The target is the phosphocarrier protein HPr from Actinomycetes.

Target sequence: MPDRSVVIASANGLHARPASLFVQAVAASGLAVELTRGDKTLNASSILGLISLGLQHGDEVTLHAEGDNADAVLDDLAGFLGTDHDA

Starting nanobody, numbered sequentially along the chain: QVQLVESGGGLVQAGGSLRLACIASGRTSSLYAMAWFRQAPGKEREFVAAIMWRDGTTYYGESVKGRFTISRDNAKNTVYLQMNRLKPEDTAVYFCAAEVHYILPSGAPLPELFWGQGTQVTVSS

A model of the two together, with the target as the first chain:
């Protein structure tokens, strides 16, 4: 059940550069993390998948993971997405 | 391990066309997606187009939508980019990318991304 919703804060959305950093953070967590925007869900460790969503500033996404430290991991990842990496 | 070799770049007049190709070789049985990105001097790498390998779904960057077409030949592990109505702002090094997925013992996918060396496209005005 661990989910976290966050609004994309980067001024130019989750373009290739912040998408790369986000994917690295997901991989470092050691968890299988899912990202949902609207009715589409994908593995958050896939950079091509993330780019194909066209995530824009102000888009809301939901992160899901399972595991003992999932809550802490999701807080960190949501914090990343909720930070403007274009400033 | 996957190796990517791009071809088809060159110099072309504005309004012209080029067709890029990218051949994937090596451990391609786990191929998940292939894509084209481009990088102009002094700019960040930009998404151009992607194709999902199994079902053929395509995606395009806004700046190329309607002018560029991505396609594939699964039997040859090759992806193509047909570029029409080229503009000087399309000048860049075009990179092929491939994403493969390995399955961990847990069953979780482990995506891995490979890049080609790039092919130069120059559009003169």
């Amino acid at each position: 059940m661990p989910d976290r919703s966050v609004v994309i804060a980067s001024a130019n959305g989750l373009h290739a550069r912040p998408a790369s950093l986000f994917v690295q953070a997901v991989a470092a967590s050691g968890l299988a993390v899912e990202l949902t925007r609207g009715d589409k869900t994908l593995n958050a460790s896939s950079i091509l998948g993330l780019i194909s969503l066209g995530l824009q500033h102000g888009d809301e996404v939901t992160l899901h993971a399972e595991g003992d430290n999932a809550d802490a991991v999701l807080d960190d990842l949501a914090g990343f997405l909720g930070t403007d990496h274009d400033a | 391990q996957v190796q990517l070799v791009e071809s088809g770049g060159g110099l072309v007049q504005a309004g012209g066309s080029l067709r890029l190709a990218c051949i994937a070789s090596g451990r391609t049985s786990s191929l998940y997606a292939m894509a084209w990105f481009r990088q102009a001097p002094g700019k960040e790498r930009e998404f151009v187009a992607a194709i999902m390998w199994r079902d053929g779904t395509t995606y395009y960057g806004e700046s190329v939508k309607g002018r560029f077409t991505i396609s594939r030949d699964n039997a040859k592990n090759t992806v193509y980019l047909q570029m029409n109505r080229l503009k000087p702002e399309d000048t860049a090094v075009y990179f092929c990318a491939a994403e493969v997925h390995y399955i961990l013992p847990s069953g979780a996918p482990l995506p891995e991304l490979f890049w080609g060396q790039g092919t130069q496209v120059t559009v003169s005005s």

All structures and effects on binding described here are inferred by computation, not measured.

The first design puts L110F into CDR3 of the starting nanobody and is predicted to be neutral. Neither version docks reliably, so no contact can be assigned to the leucine or the ring replacing it. The starting sequence remains the working design.

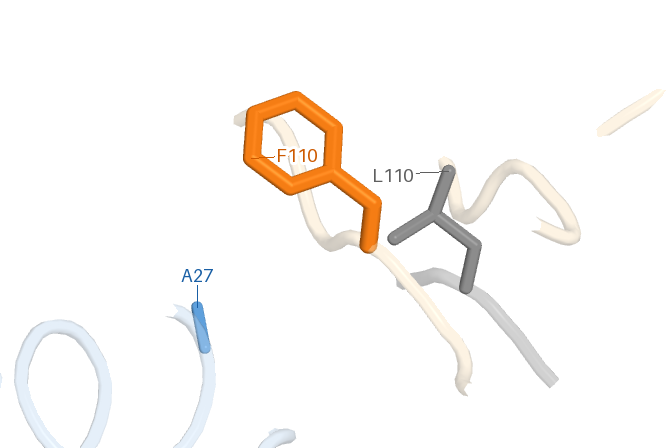
Binder mutation L110F with target A27, showing the old side chain in gray, the new one in orange and the target residue in blue. Dashes in these pictures mark polar contacts in a single prediction; only those that persist from model to model count as bonds in the text.

With E99M, also in CDR3, predicted affinity falls. The mutation exchanges a carboxylate for a flexible nonpolar chain, but without a dependable pose there are no contacts to explain the loss.

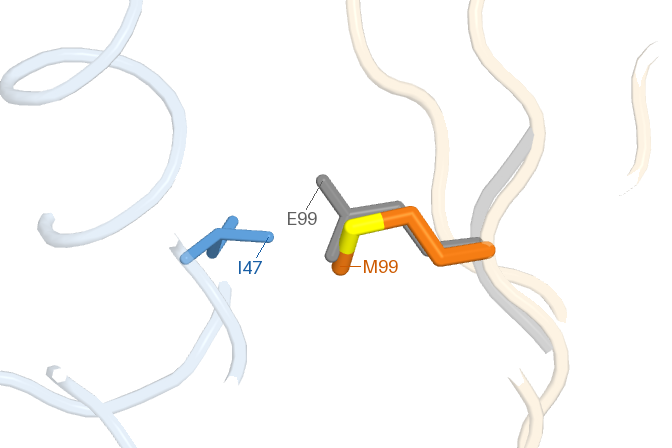
E99M with target I47, the old binder overlaid on the new pose.

Pairing E99M with Y59S in CDR2 is predicted to be deleterious. The placement on HPr is still uncertain, and since E99M is unfavorable alone, this says little about position 59. Neither mutation is kept.

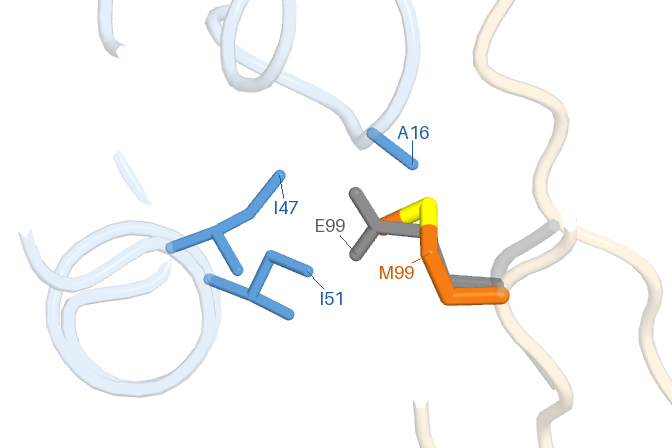
E99M with target A16, I47 and I51, the old binder overlaid on the new pose.

The next design carries A35F in CDR1, and predicted affinity rises sharply. The nanobody now adopts a well-defined pose, with F35 resting against target L48. The ring plausibly reaches this hydrophobic helix residue and shields it from water better than a methyl group does in this sequence. This becomes the working design.

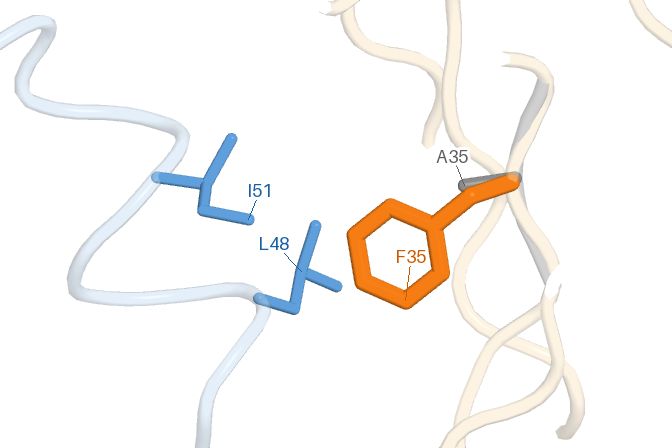
A35F with target L48 and I51, the old binder overlaid on the new pose.

Adding A33S in CDR1 together with E99M is expected to give a much weaker binder. In the working design, A33 touches target L48, while E99 lies against target S46 and I47 and hydrogen-bonds to the backbone of I47 and L48. The variant has no settled pose. Methionine cannot reproduce the carboxylate's hydrogen bonds, and serine brings a hydroxyl to a nonpolar contact, so either could contribute.

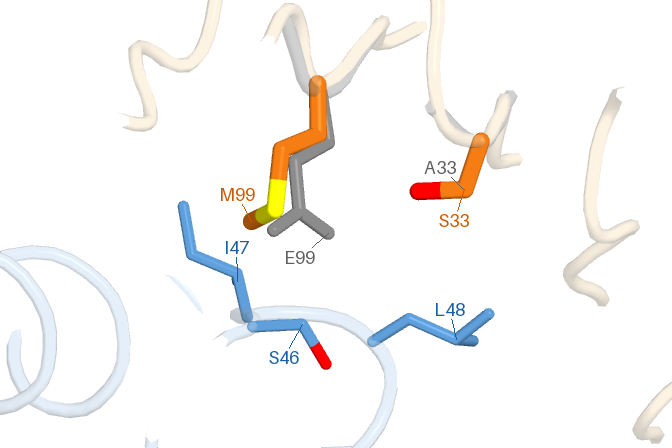
E99M and A33S with target S46, I47 and L48, the variant placed on the earlier pose.

A33L alone is predicted to be deleterious and is dropped. Where the alanine meets target L48, the leucine contacts target L42, and the nanobody sits differently. This suggests that the original pose has little room for a larger side chain at 33.

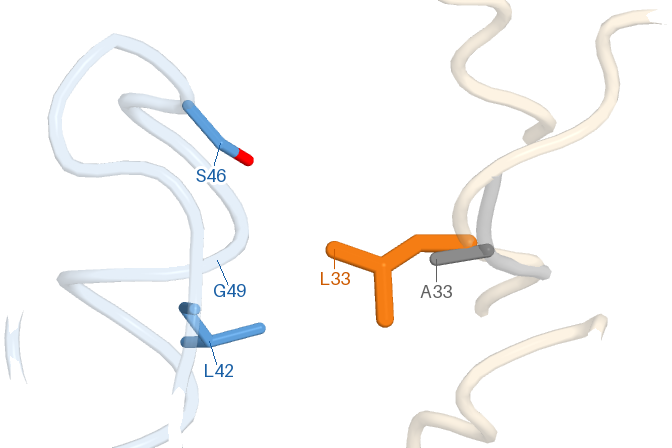
A33L with target L42, S46 and G49, the old binder overlaid on the new pose.

When M52P in CDR2 is combined with H101Y in CDR3, predicted affinity falls. Proline retains the methionine's contact with target L48. Y101 trades the histidine's packing against target S46 for a hydrogen bond to the backbone of target S45, and binder Y32 and E99 also lose their packing with S46. The new bond may not repay those losses, though the two mutations cannot be judged separately.

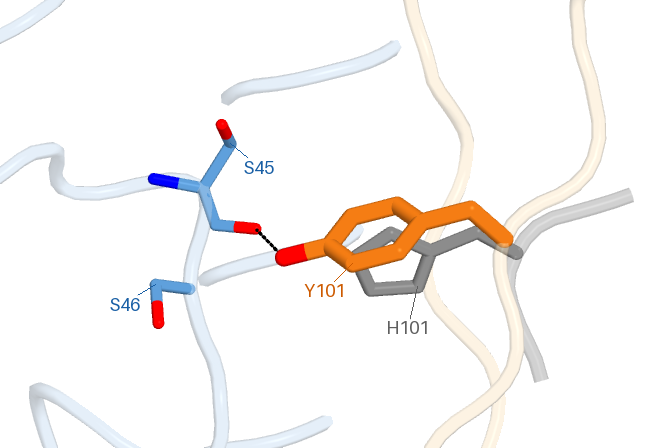
H101Y with target S45 and S46.

A design with Y32L in CDR1 and M52Y is expected to be a far weaker binder. Beforehand, Y32 covers target S46 and L48, and M52 also leans on L48; afterwards, no reliable pose emerges. Removing one ring and adding another may spoil the fit around that leucine, but the share of each is unknown.

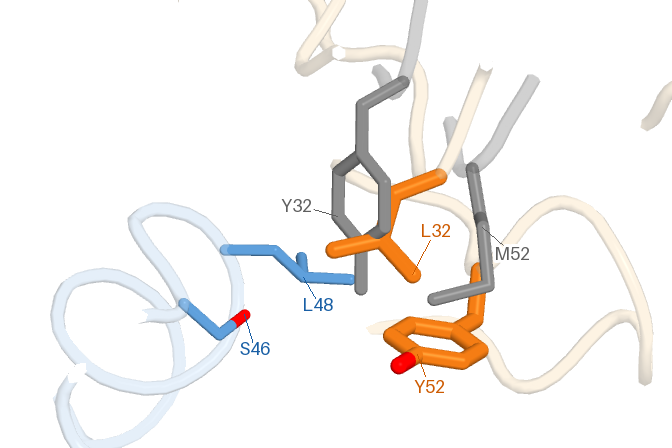
Y32L and M52Y with target S46 and L48.

M52E together with E112Y in CDR3 is predicted to be beneficial. E52 still contacts target L48, presumably through its methylene groups, and Y112 only grazes target Q24 and I47, as the glutamate does before it. Elsewhere, binder L104 comes to rest on target A27. A small adjustment of CDR3 may help, but the contacts do not single out either mutation. Both join A35F in the working design.

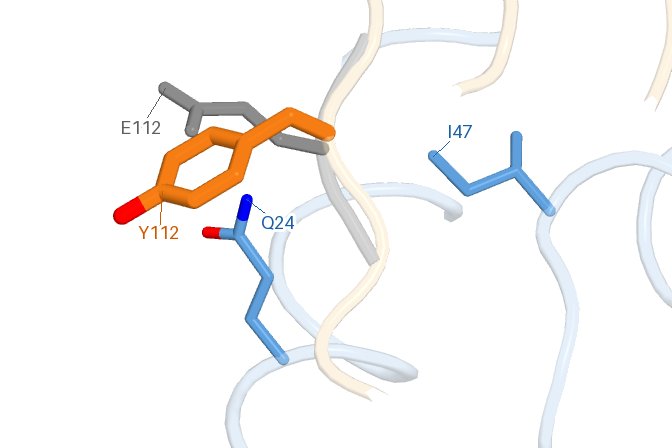
E112Y with target Q24 and I47.

Next come E99F and P111H, both in CDR3, and predicted affinity falls steeply. The working design's P111 nestles against target V23 and I47, and its backbone hydrogen-bonds to target Q24. The variant replaces this compact, rigid residue with a larger polar one, removes the E99 carboxylate that binds the target backbone, and no longer docks consistently. Either change might be enough.

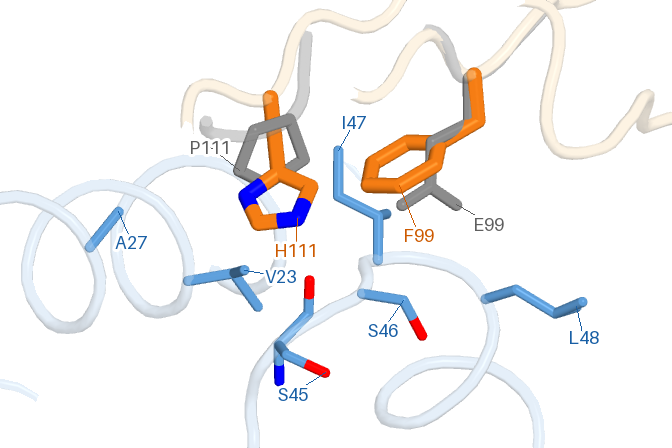
P111H and E99F with target V23, A27 and S45 to L48, the variant placed on the earlier pose.

The neighboring CDR3 mutations Y112R and L113I are predicted to be strongly deleterious. R112 holds no stable contact with HPr, whereas I113 packs against target I47, which the leucine only brushes. Meanwhile binder Y32 and H101 lose target S46, and binder L104 loses target A27. A closer local contact thus seems to come with a poorer fit across the loops.

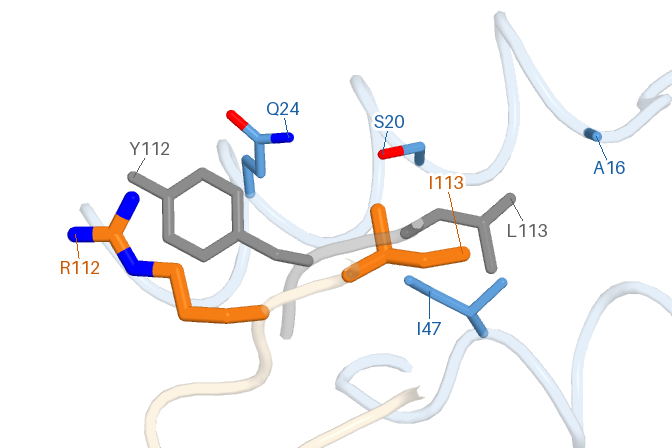
L113I and Y112R with target A16, S20, Q24 and I47.

Combining Y59D with E99R is expected to produce a much weaker binder. Y59 normally lies across target L48 and S52, and aspartate would put a short, charged group in place of that ring. Arginine at 99 donates hydrogen bonds where glutamate accepts them from the target backbone. Both are plausible reasons why the pose becomes uncertain.

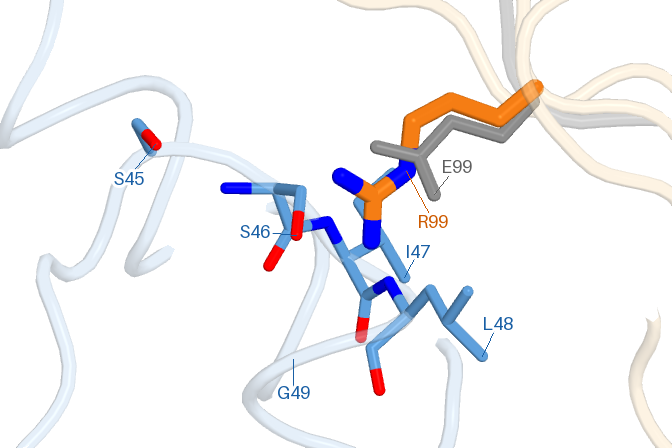
E99R with target S45 to G49, the variant placed on the earlier pose.

With L113G alone, predicted affinity falls sharply. The leucine makes only glancing contact with target A16, S20 and I47, so its contacts hardly explain why the variant lacks a defined pose. It may support the shape of CDR3, which glycine would leave more flexible.

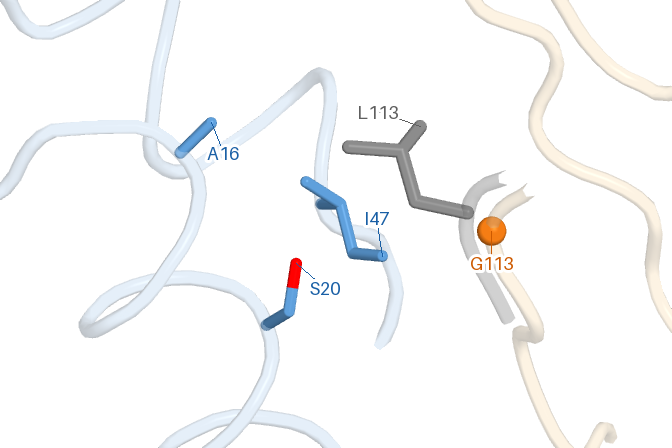
L113G with target A16, S20 and I47, the variant placed on the earlier pose.

The single mutation H101E is predicted to be highly deleterious. Histidine sits against target S46, while glutamate finds no lasting partner on HPr. Losing the ring's packing probably matters, and another negative charge near binder E99 could add to the cost.

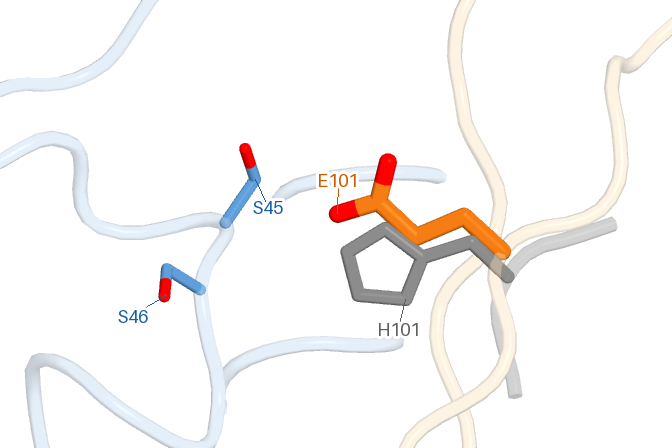
H101E with target S45 and S46.

The reversion F35A, made together with P111A, is predicted to be neutral. A35 keeps target L48 but loses I51, and A111 keeps target I47 but loses V23 and the hydrogen bond to Q24. Binder Y32 and A33 leave target L48, while binder F37 shifts onto it from target A16. Binder F47 gains target S52, and E99 gains a hydrogen bond to target S46. This repacking may compensate, so F35 and P111 appear replaceable as a pair in this background. The working design retains both.

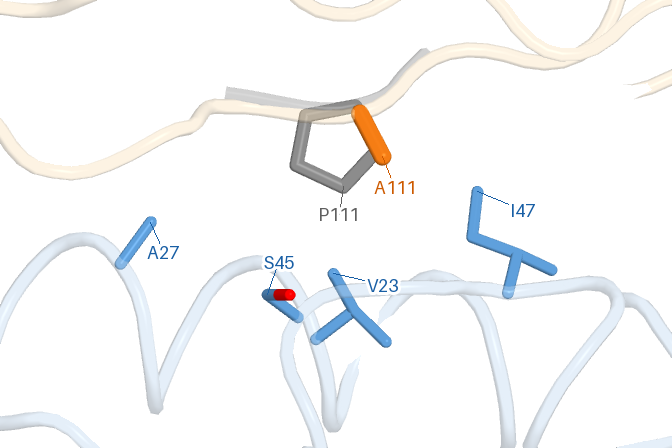
P111A with target V23, A27, S45 and I47.

E99F on its own is expected to make a far weaker binder. A phenyl ring cannot accept the backbone hydrogen bonds from target I47 and L48, and no convincing pose remains. This mutation could account for the earlier loss alongside P111H, which leaves the effect of that histidine unresolved.

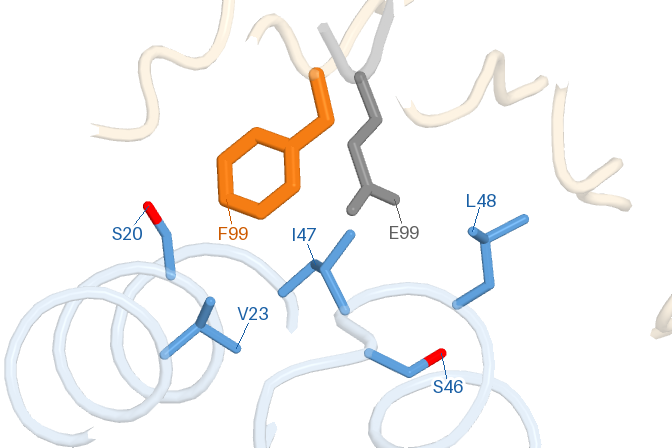
E99F with target S20, V23, S46, I47 and L48.

L110F is now made in the working design, and predicted affinity rises. Leucine contacts target Q24, whereas phenylalanine spans Q24 and A27, about a turn apart on the same helix. Binder P111 also gains packing against Q24, though L104 gives up A27. The same mutation is neutral in the starting sequence, which suggests that the ring helps only once the rest of the interface positions it. It is carried forward.

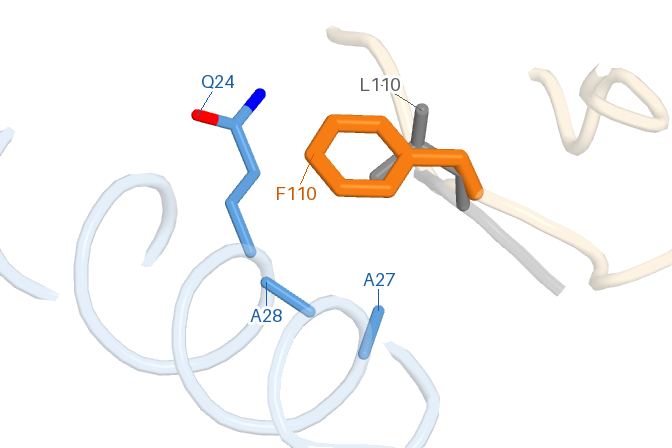
L110F with target Q24, A27 and A28.

Y59D paired with P111Q is predicted to be severely deleterious. Before the change, Y59 covers target L48 and S52, and P111 fits against target V23, Q24 and I47; after it, the nanobody cannot be placed reliably. Both mutations make partly hydrophobic contacts more polar, a likely cost, although neither is tested alone.

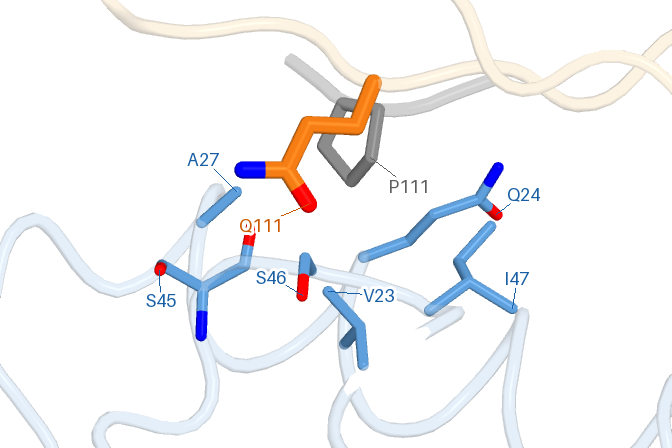
P111Q with target V23, Q24, A27 and S45 to I47, the variant placed on the earlier pose.

The best design overall carries A35F, M52E, L110F and E112Y. It has a well-defined modelled interface and is expected to be a much stronger binder than the starting nanobody.

Final sequence: QVQLVESGGGLVQAGGSLRLACIASGRTSSLYAMFWFRQAPGKEREFVAAIEWRDGTTYYGESVKGRFTISRDNAKNTVYLQMNRLKPEDTAVYFCAAEVHYILPSGAPFPYLFWGQGTQVTVSS

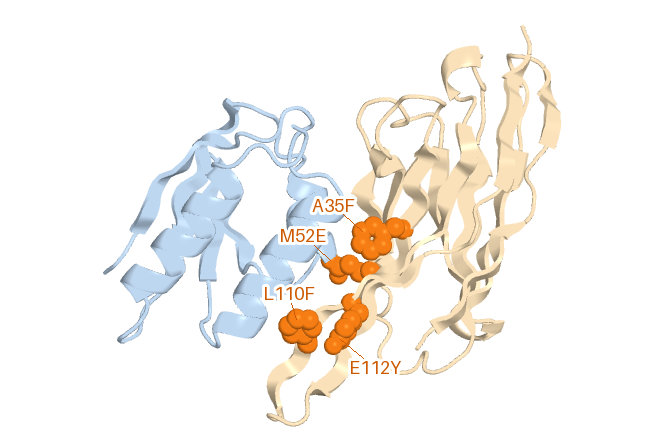
The final complex, with HPr in pale blue, the nanobody in pale orange and the side chains that differ from the start as orange spheres.

The predictions favor a binder that surrounds the hydrophobic patch at target I47, L48 and I51 while satisfying the backbone there. Glutamate at binder position 99 supplies those hydrogen bonds, and predicted affinity falls in every design that replaces it. Binder Y32, A33, F35, E52 and Y59 enclose target L48, with framework F37 and F47 against target I51. Position 33 appears to need a small side chain, and 52 accommodates methionine or glutamate. Phenylalanine at 35 gives the largest predicted gain, although a repacked interface can manage without it. The tyrosines at 32 and 59 look worth keeping, on the evidence of paired mutations only.

Along the target helix bearing V23, Q24 and A27, the models favor an aromatic ring at binder 110 and a compact residue at 111. They also prefer histidine at 101, against target S46, and leucine at 113 despite its light contact. At the edge, binder W115 meets target A16, and binder E44 touches target N12 near the like-charged target D86, a possible repulsion that remains untested. The changes to avoid, as predicted, are loss of the carboxylate at 99, bulk at 33, glutamate at 101 and glycine at 113, along with combinations that gain a local contact while loosening the packing around target S46.